# Substitutions in a nanobody against a proteasome alpha-type subunit

The target is the proteasome alpha-type subunits domain-containing protein of Apansporoblastina, possibly just one domain of it.

Target sequence: MFLDPEKSLNLFSSKGKLTQCDNALKAALNSALSLGCSSNDGAVIMSCKSLSSLVDKKNYHKVFQVCPSIGVTYSGLQPDFRAQLVVAQRICQDYFDVYWRFPYLDVFINEFCLSVQEFSQKGGLRPFGTFLIFCGETKNGPCCYQMDPSGSFKQVELVTAGKNYEEAIKFLEKRRENLDDNIVNGVNVLKEFEGR

Starting nanobody, the first baseline (both chains are numbered sequentially): QVQLQESGGGLVQAGGSLRLSCAASGRTDSLKAMGWFRQAPGKEREFVTAIRFPGGRKNYADSVKGRFTISRDNAKNTAYLQMNSLKPEDTAVYYCAGREESKGLGEPPDIYWGQGTQVTVSS

Predicted structure:
Amino acid sequence: MFLDPEKSLNLFSSKGKLTQCDNALKAALNSALSLGCSSNDGAVIMSCKSLSSLVDKKNYHKVFQVCPSIGVTYSGLQPDFRAQLVVAQRICQDYFDVYWRFPYLDVFINEFCLSVQEFSQKGGLRPFGTFLIFCGETKNGPCCYQMDPSGSFKQVELVTAGKNYEEAIKFLEKRRENLDDNIVNGVNVLKEFEGR
Amino acid sequence: QVQLQESGGGLVQAGGSLRLSCAASGRTDSLKAMGWFRQAPGKEREFVTAIRFPGGRKNYADSVKGRFTISRDNAKNTAYLQMNSLKPEDTAVYYCAGREESKGLGEPPDIYWGQGTQVTVSS
Repeated sequence: MFLDPEKSLNLFSSKGKLTQCDNALKAALNSALSLGCSSNDGAVIMSCKSLSSLVDKKNYHKVFQVCPSIGVTYSGLQPDFRAQLVVAQRICQDYFDVYWRFPYLDVFINEFCLSVQEFSQKGGLRPFGTFLIFCGETKNGPCCYQMDPSGSFKQVELVTAGKNYEEAIKFLEKRRENLDDNIVNGVNVLKEFEGR
Repeated sequence: QVQLQESGGGLVQAGGSLRLSCAASGRTDSLKAMGWFRQAPGKEREFVTAIRFPGGRKNYADSVKGRFTISRDNAKNTAYLQMNSLKPEDTAVYYCAGREESKGLGEPPDIYWGQGTQVTVSS
């Protein structure tokens, strides 16, 4: 049986798109809202599934530790994210095994994106249905990175993903300031779009 | 508990050689790697080299590659640092470190430190 190009995981369509990565992105954007924001004094990531207590900051809802210096949140499929988290944590652990320190975020991102790209490019594999938002430190200070299902990544000062992400980013663009303001405004955005 | 004792530090002329030793004692079977760090006055402690016990894999900081060699005597639980072609920039307190297995993914392992030994390279 011949594969329909639009159903293949890694084939370009007649329109020059990688169709399965587009489908994975759609799945991620239909899930709970997540955001990341950075400034000179810090970076923060947040997620919307249940923000009942931001005073207890040990674990933001859907926010996970990759290593002590790198956090991640996501929008999209939870099982896919859990698989990616293990890979991310392993990368950081393998780095520590060699250098006796955890990697800067930009170093980590370059290694991690290879694992994501492998799934988007192999025939017979589907891409992960997640949009990832990382925060941590680089040599040049705190930052955030986004990563889509294809493994394409970008350093960002502000990003939103999930339901209502376009309205959320418009709200936050006008109000981005220092870390404390970014935290307050991020919480307000998540509360505003909760339950939509 | 693991205890680490360094020896072999001292004063040496530029271009010279020196060999440091680090003897591990106590619960040494919990160690998975040993290494060397150094700290010059007014600077942060920096990684120099390490050896992993499984497989014997060695790693070196770029500043010492080709001049320093780490080795291990498994029977004596001792790591060695052979330092050749020494430069005044190598002047520092050298610390031995021992590392256990990680407690979990994304968690730092326990690290044990020696008290340090002074290496001074004169021009």

All structures and effects here are computational, so each verdict comes from a prediction and not from an assay.

## Ala33→Ile, Asn59→Leu, Ala97→Tyr

The binder's Ala33 (CDR1) and Ala97 (CDR3) both pack against target Trp100, while its Asn59 (CDR2) rests on target Val98. This mutant is predicted to be severely damaging. It yields no reliable binding mode, so its contacts cannot be read. Two larger side chains may crowd the space the target's indole ring needs.

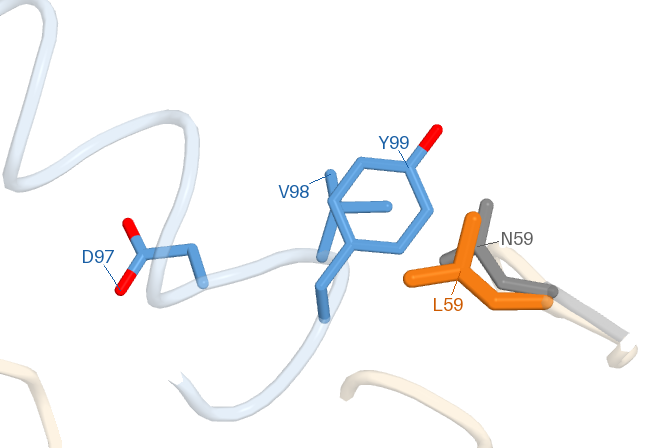
Asn59→Leu overlaid on the baseline pose near target Asp97, Val98 and Tyr99, with the old side chain gray, the new one orange and target residues blue. Only one of the repeated predictions is pictured each time, with dashes for its possible hydrogen bonds; the text follows the consensus of the predictions, so the two can differ.

## Ala50→Gly, Ser102→Ala, Pro108→Ala

In CDR2, Ala50 contacts target Trp100. In CDR3, Ser102 hydrogen-bonds to target Gln93 and Pro108 lies against target Phe102. The combination is expected to enhance affinity and becomes the baseline. Gly50 has no persistent contact, Ala102 only grazes target Gln93, and Ala108 keeps the packing on target Phe102. The contacts do not explain the gain, though smaller residues might let the loops settle more easily.

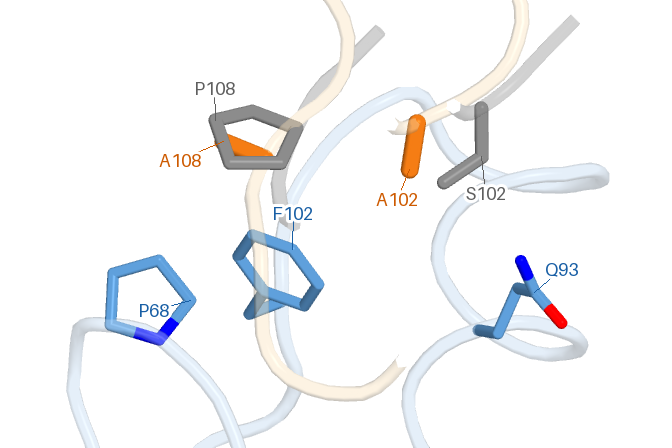
Pro108→Ala and Ser102→Ala with target Pro68, Gln93 and Phe102.

## Lys32→Arg, Glu100→Pro, Ala108→Pro

Neither Lys32 (CDR1) nor Glu100 (CDR3) contacts the target steadily, whereas Ala108 packs on target Phe102. A large loss of affinity is predicted. Arg32 just reaches target Asp97, Pro100 makes no lasting contact, and Pro108 meets target Pro68 instead. The binder's Arg52 gains a salt bridge to target Asp97 and its Arg57 meets target Val98, but its Ala33 leaves target Trp100. Two added prolines may constrain CDR3 unfavorably.

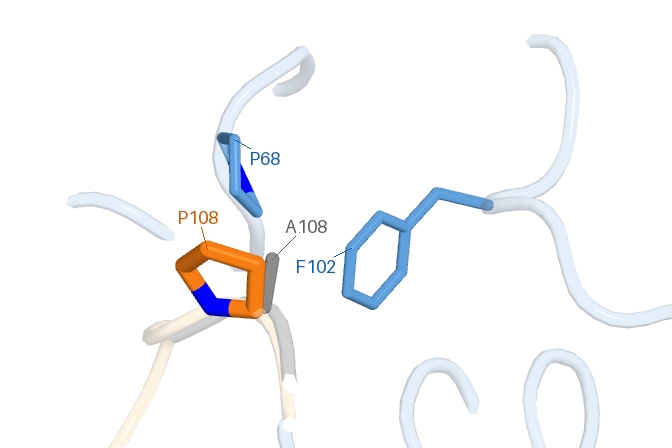
Ala108→Pro with target Pro68 and Phe102.

## Arg99→Phe, Gly106→Met, Ala108→Val

In CDR3, Arg99 packs against target Phe96, Asp97 and Trp100, and forms both a salt bridge to that aspartate and a hydrogen bond to its backbone. Gly106 makes a backbone hydrogen bond to target Gln65, and Ala108 touches target Phe102. These substitutions are expected to reduce affinity sharply, and the complex cannot be modelled with confidence. Phenylalanine offers the aspartate no polar partner, and the other two add bulk to a closely fitted loop.

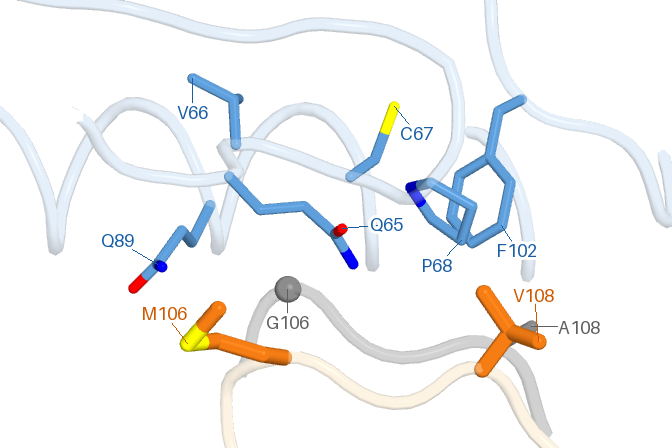
Gly106→Met and Ala108→Val overlaid on the baseline pose near target Gln65, Pro68 and Phe102.

## Ala97→Ile, Leu105→Asn, Gly106→Asn

Binder Ala97 borders target Trp100, Leu105 (CDR3) lies along target Gln89 and Arg90, and Gly106 bonds to target Gln65. The prediction is strongly damaging, with no dependable pose. Isoleucine may crowd the tryptophan, while the asparagines give up leucine's nonpolar surface and glycine's backbone freedom.

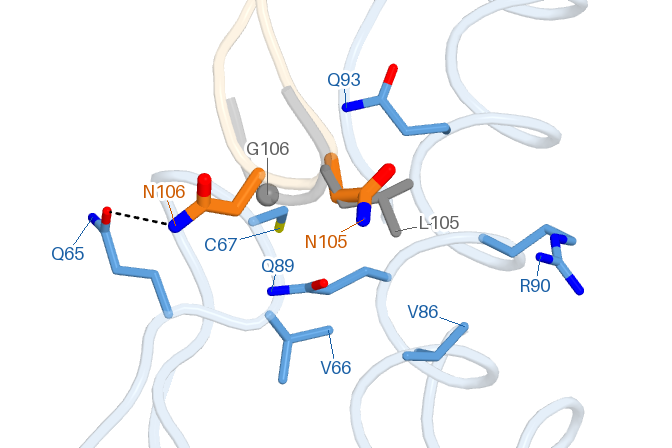
Gly106→Asn and Leu105→Asn with target Gln65, Gln89 and Arg90.

## Ala97→Gln, Arg99→Gly, Glu107→Trp

The binder's Ala97 and Arg99 both meet target Trp100, and the arginine also pairs with target Asp97. Glu107 (CDR3) brushes target Gln65, Pro68 and Phe102. Predicted affinity falls steeply, and the binder finds no clear placement. Glycine removes a well-connected side chain, and glutamine is probably too large beside the target's indole.

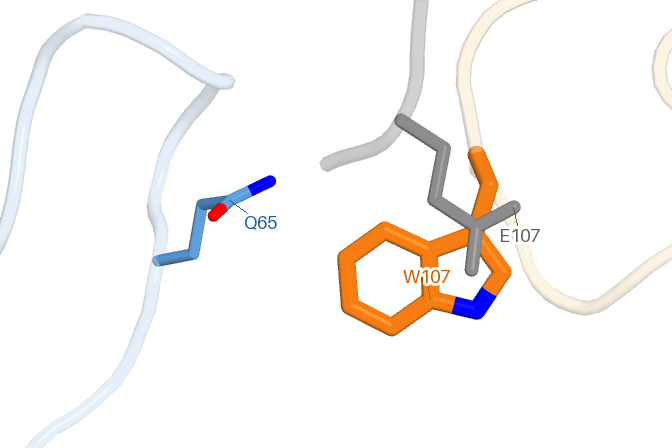
Glu107→Trp overlaid on the baseline pose near target Gln65.

## Gly35→Phe, Ala97→Ile, Pro109→Leu

Gly35 (CDR1) lightly touches target Trp100, which binder Ala97 packs against, and Pro109 (CDR3) sits on target Phe96. This set is predicted to be highly damaging and gives no trustworthy complex. Extra hydrophobic surface helps only where it fits, and here it may fill the tryptophan's own space.

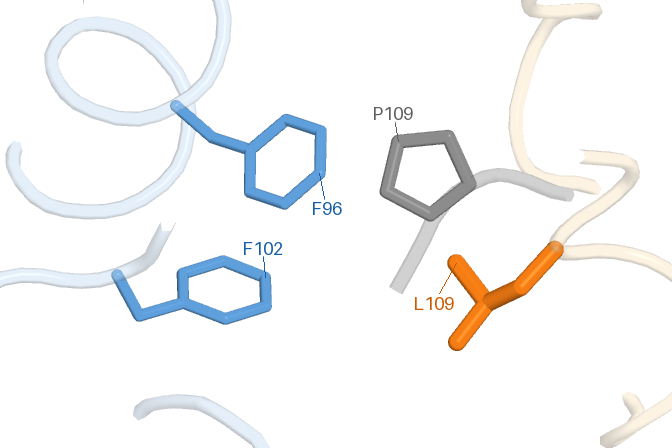
Pro109→Leu overlaid on the baseline pose near target Phe96 and Phe102.

## Asn59→Gly, Leu105→Ile, Glu107→Asp

In the baseline, Asn59 only skims target Val98, Leu105 packs on target Gln89 and Arg90, and Glu107 grazes target Gln65, Pro68 and Phe102. The mutant is expected to reduce affinity. Gly59 skims target Val98 and Tyr99, Ile105 keeps only target Gln89, and Asp107 loses steady contact.

The binder also shifts. Its Phe47 gains target Val98 and Tyr99 and its Arg52 pairs with target Asp94, but Ala33, Gly106 and Ala108 lose their partners. Those losses apparently outweigh the gains.

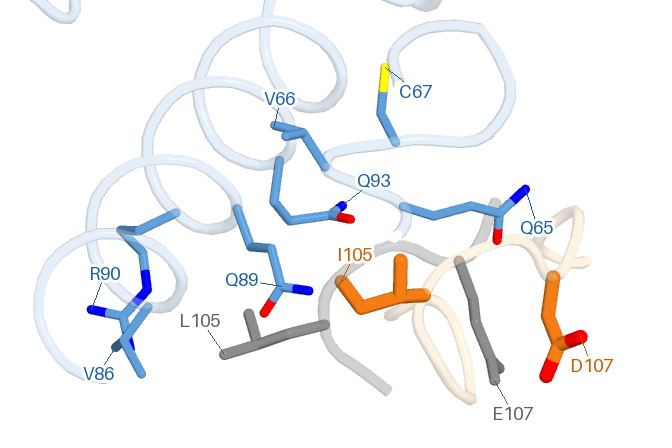
Leu105→Ile and Glu107→Asp with target Gln65, Gln89 and Arg90.

## Gly35→Glu, Arg52→Trp, Asn59→Lys

All three binder residues make light contacts: Gly35 with target Trp100, Arg52 (CDR2) with target Asp97 and Val98, and Asn59 with the same valine. Affinity is expected to drop greatly, and no convincing pose emerges. Glutamate may bury a charge beside the indole, while tryptophan removes a positive charge near the target's aspartates.

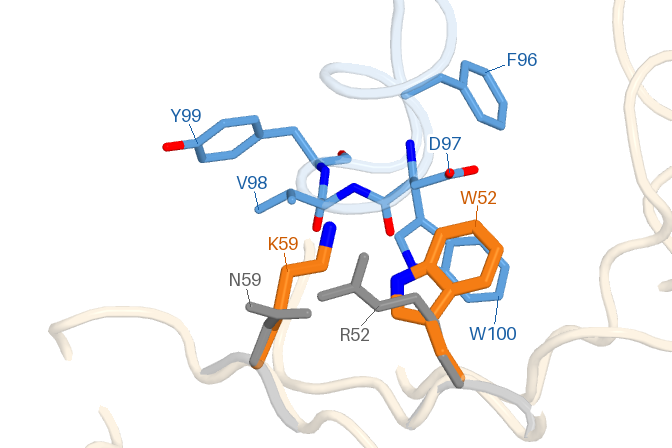
Arg52→Trp and Asn59→Lys overlaid on the baseline pose near target Asp97, Val98 and Tyr99.

## Leu105→Thr, Gly106→Val, Ala108→Ile

Along CDR3, Leu105 covers target Gln89 and Arg90, Gly106 bonds to target Gln65, and Ala108 meets target Phe102. The changes are predicted to be very damaging. Thr105 retains only target Gln89, Val106 packs on target Gln65 without the hydrogen bond, and Ile108 moves to target Pro68. Binder Ile111 also loses target Phe96. Three beta-branched residues, which restrict backbone angles, probably distort the loop.

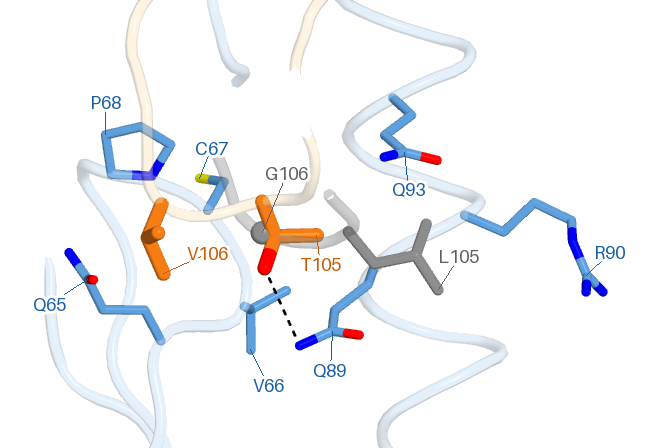
Leu105→Thr and Gly106→Val with target Gln65, Gln89 and Arg90.

## Gly35→Ser, Gly98→Asp, Arg99→Gln

The binder's Gly35 and Gly98 (CDR3) graze target Trp100, and its Arg99 spans target Phe96, Asp97 and Trp100. A major reduction in affinity is expected, with the pose left uncertain. Both glycines gain polar side chains near the indole, and the loop turns more negative near an acidic patch of the target. Either could be responsible.

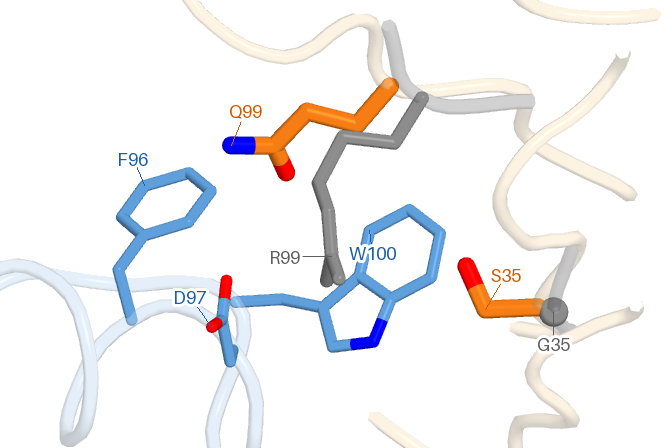
Arg99→Gln and Gly35→Ser overlaid on the baseline pose near target Phe96, Asp97 and Trp100.

## Arg99→Ala, Gly106→Arg, Ile111→Val

Binder Arg99 and Ile111 (CDR3) both pack on target Phe96 and Trp100, while Gly106 bonds to target Gln65. This mutant is predicted to be severely damaging, and no placement is reliable. Shortening two side chains likely uncovers the target's aromatic pair, and arginine may not suit the glycine's backbone shape.

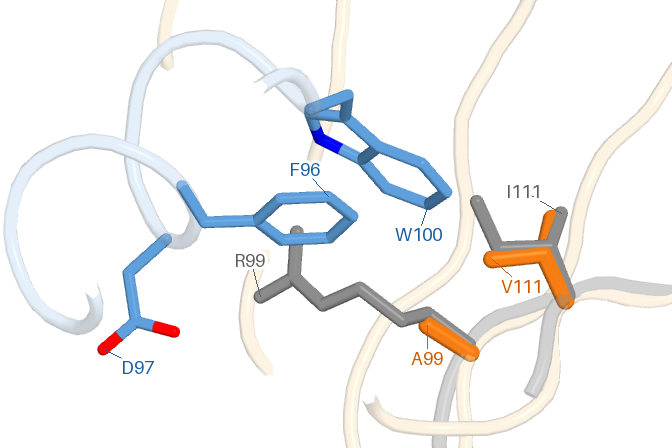
Arg99→Ala and Ile111→Val overlaid on the baseline pose near target Phe96, Asp97 and Trp100.

## Gly35→Leu, Arg99→Gln, Glu107→Asp

Binder Gly35 lies just against target Trp100, Arg99 engages target Phe96, Asp97 and Trp100, and Glu107 has only glancing contacts. The substitutions are expected to reduce affinity drastically and leave no credible complex. Leucine may obstruct the tryptophan, and glutamine may cover the aromatic rings less well than arginine.

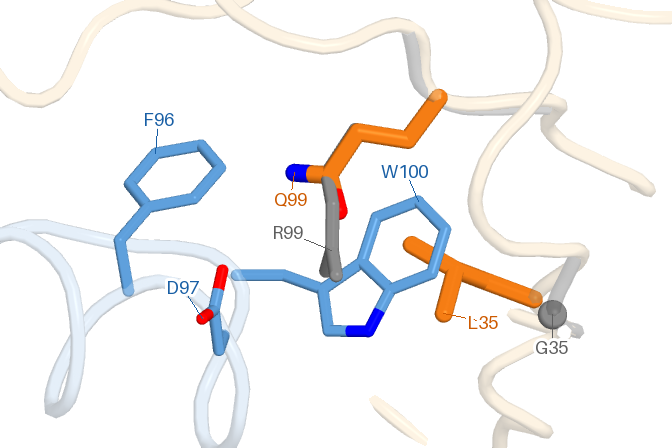
Arg99→Gln and Gly35→Leu overlaid on the baseline pose near target Phe96, Asp97 and Trp100.

## Gly35→Tyr, Leu105→Asn, Glu107→Asp

Here Gly35, beside target Trp100, changes along with Leu105, which rests on target Gln89 and Arg90, and the loosely engaged Glu107. The predicted damage is large, and the binding mode is unresolved. Although binder Arg99 is intact, tyrosine could by itself block the tryptophan's site. Losing the leucine may add to the cost.

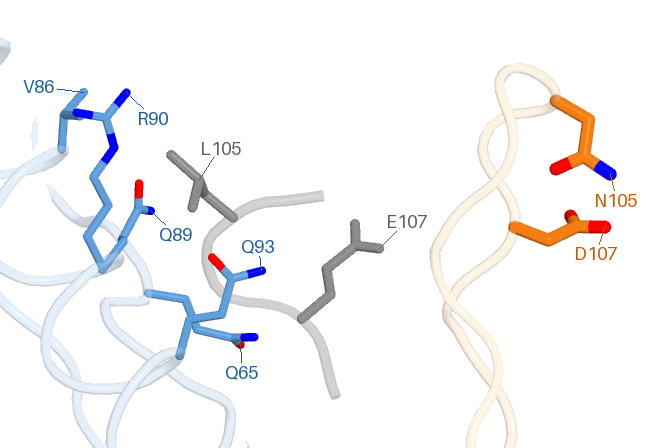
Leu105→Asn and Glu107→Asp overlaid on the baseline pose near target Gln65, Gln89 and Arg90.

## Gly35→Asp, Arg99→Trp, Ala108→Ile

The binder's Gly35 and Arg99 adjoin target Trp100, the arginine also holding target Phe96 and Asp97, and Ala108 contacts target Phe102. Much weaker binding is predicted, without a well-defined pose. Small, large and charged replacements for Gly35 have all accompanied heavy losses. This suggests there is no room for a side chain, although none was tested alone.

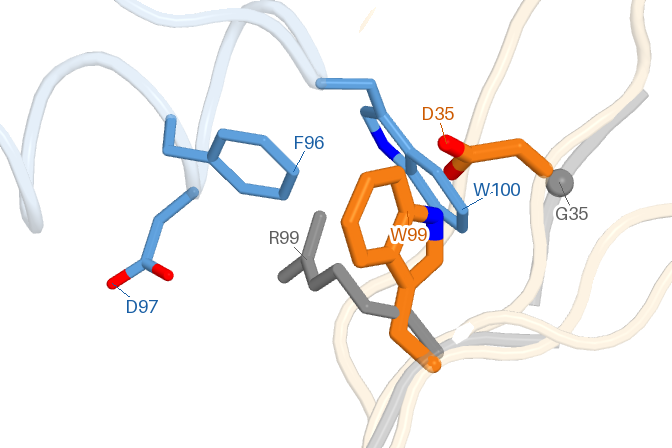
Arg99→Trp and Gly35→Asp overlaid on the baseline pose near target Phe96, Asp97 and Trp100.

## Lys32→Arg, Arg99→His, Glu107→Asp

Binder Lys32 has no steady partner, Arg99 packs on target Phe96, Asp97 and Trp100 and bridges to the aspartate, and Glu107 grazes target Gln65, Pro68 and Phe102. The mutant is predicted to be advantageous and becomes the baseline.

His99 keeps all three packing contacts but neither polar bond. Arg32 now forms salt bridges with target Asp94 and Asp97, despite a nearby like charge on target Arg90, and binder Arg52 bridges to both aspartates too. Asp107 remains peripheral. Plausibly, the compact, polar histidine ring preserves the packing while other arginines take over the charge pairing. Arg32 and Asp107 each appeared in poorer mutants, so no single substitution can take the credit.

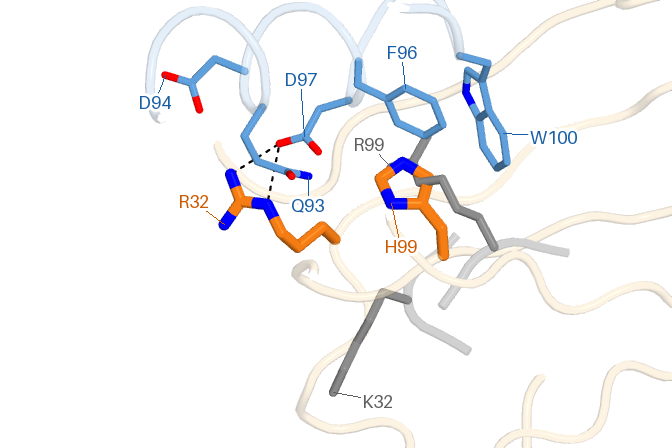
Arg99→His and Lys32→Arg with target Asp94, Phe96, Asp97 and Trp100.

## Gly50→Phe, Gly98→Ile, Asp107→Ala

Both binder glycines lightly touch target Trp100, and Asp107 skims target Gln65, Pro68, Gln93 and Phe102. These changes are expected to reduce affinity severely, and the modelled pose is unreliable. Crowding around the indole is again the likeliest cause.

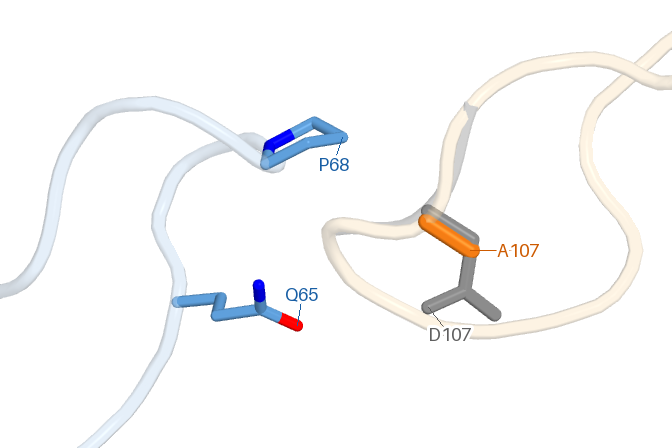
Asp107→Ala with target Gln65 and Pro68.

## Arg52→Tyr, Leu105→Gln, Asp107→Glu

Binder Arg52 bridges to target Asp94 and Asp97 and packs on the latter and on target Val98. Leu105 rests on target Gln89, and Asp107 makes only light contacts. The mutant is predicted to be damaging. Tyr52 hydrogen-bonds to and packs on target Asp97, while Gln105 and Glu107 only brush the surface. Binder Ala102 gains packing on target Gln93, but Arg32 loses its bridge to target Asp94. A neutral hydroxyl probably cannot make up for the lost charge pairs.

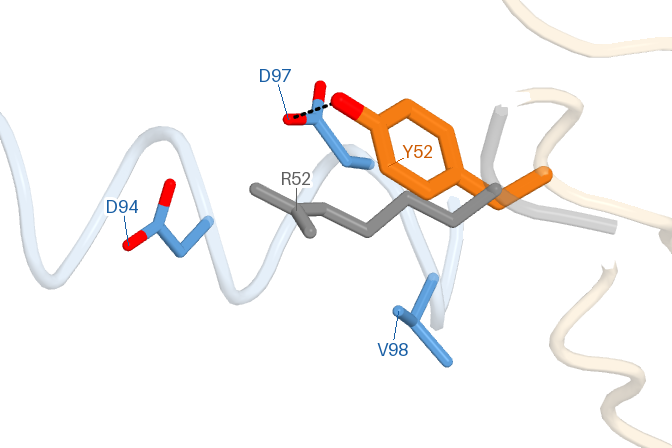
Arg52→Tyr with target Asp94, Asp97 and Val98.

## The resulting design

The best design carries Lys32→Arg, Ala50→Gly, Arg99→His, Ser102→Ala, Glu107→Asp and Pro108→Ala. Its interface is modelled with confidence, and it is expected to bind far better than the starting nanobody.

Final sequence: QVQLQESGGGLVQAGGSLRLSCAASGRTDSLRAMGWFRQAPGKEREFVTGIRFPGGRKNYADSVKGRFTISRDNAKNTAYLQMNSLKPEDTAVYYCAGHEEAKGLGDAPDIYWGQGTQVTVSS

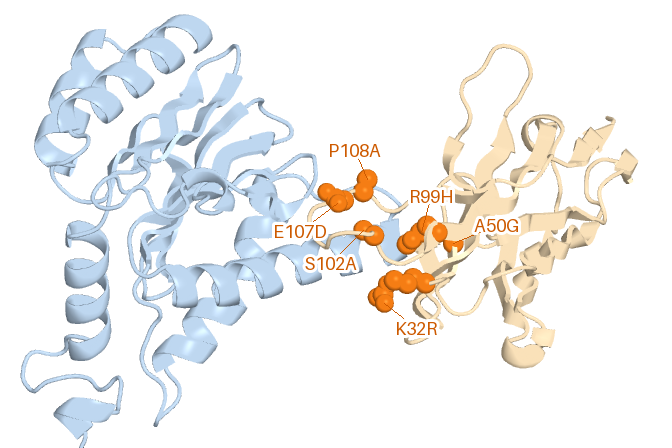
The whole final complex, with the target pale blue, the binder pale orange and side chains that differ from the start as orange spheres.

## What the target wants from a binder

The predictions favor an open, nonpolar pocket for target Trp100, lined by binder Ala33, Ala97, Ile111 and the framework residues Phe37 and Phe47, with glycines at 35, 50 and 98. Binder His99 and Pro109 cover target Phe96, and the proline also meets target Phe102.

They also favor arginines at binder positions 32 and 52, facing target Asp94 and Asp97. Binder Arg57 and Asn59 add packing and hydrogen bonds at target Val98 and Tyr99, while Glu101 pairs with target Arg90. Further along CDR3, the preferred pattern is Leu105 on target Gln89, Gly106 bonded to target Gln65, and a small residue at 108.

Since substitutions always came in groups, the cautions are inferences: avoid bulk or charge inside the tryptophan pocket, added prolines or beta-branched residues in CDR3, and any change at binder position 99 that sacrifices its packing.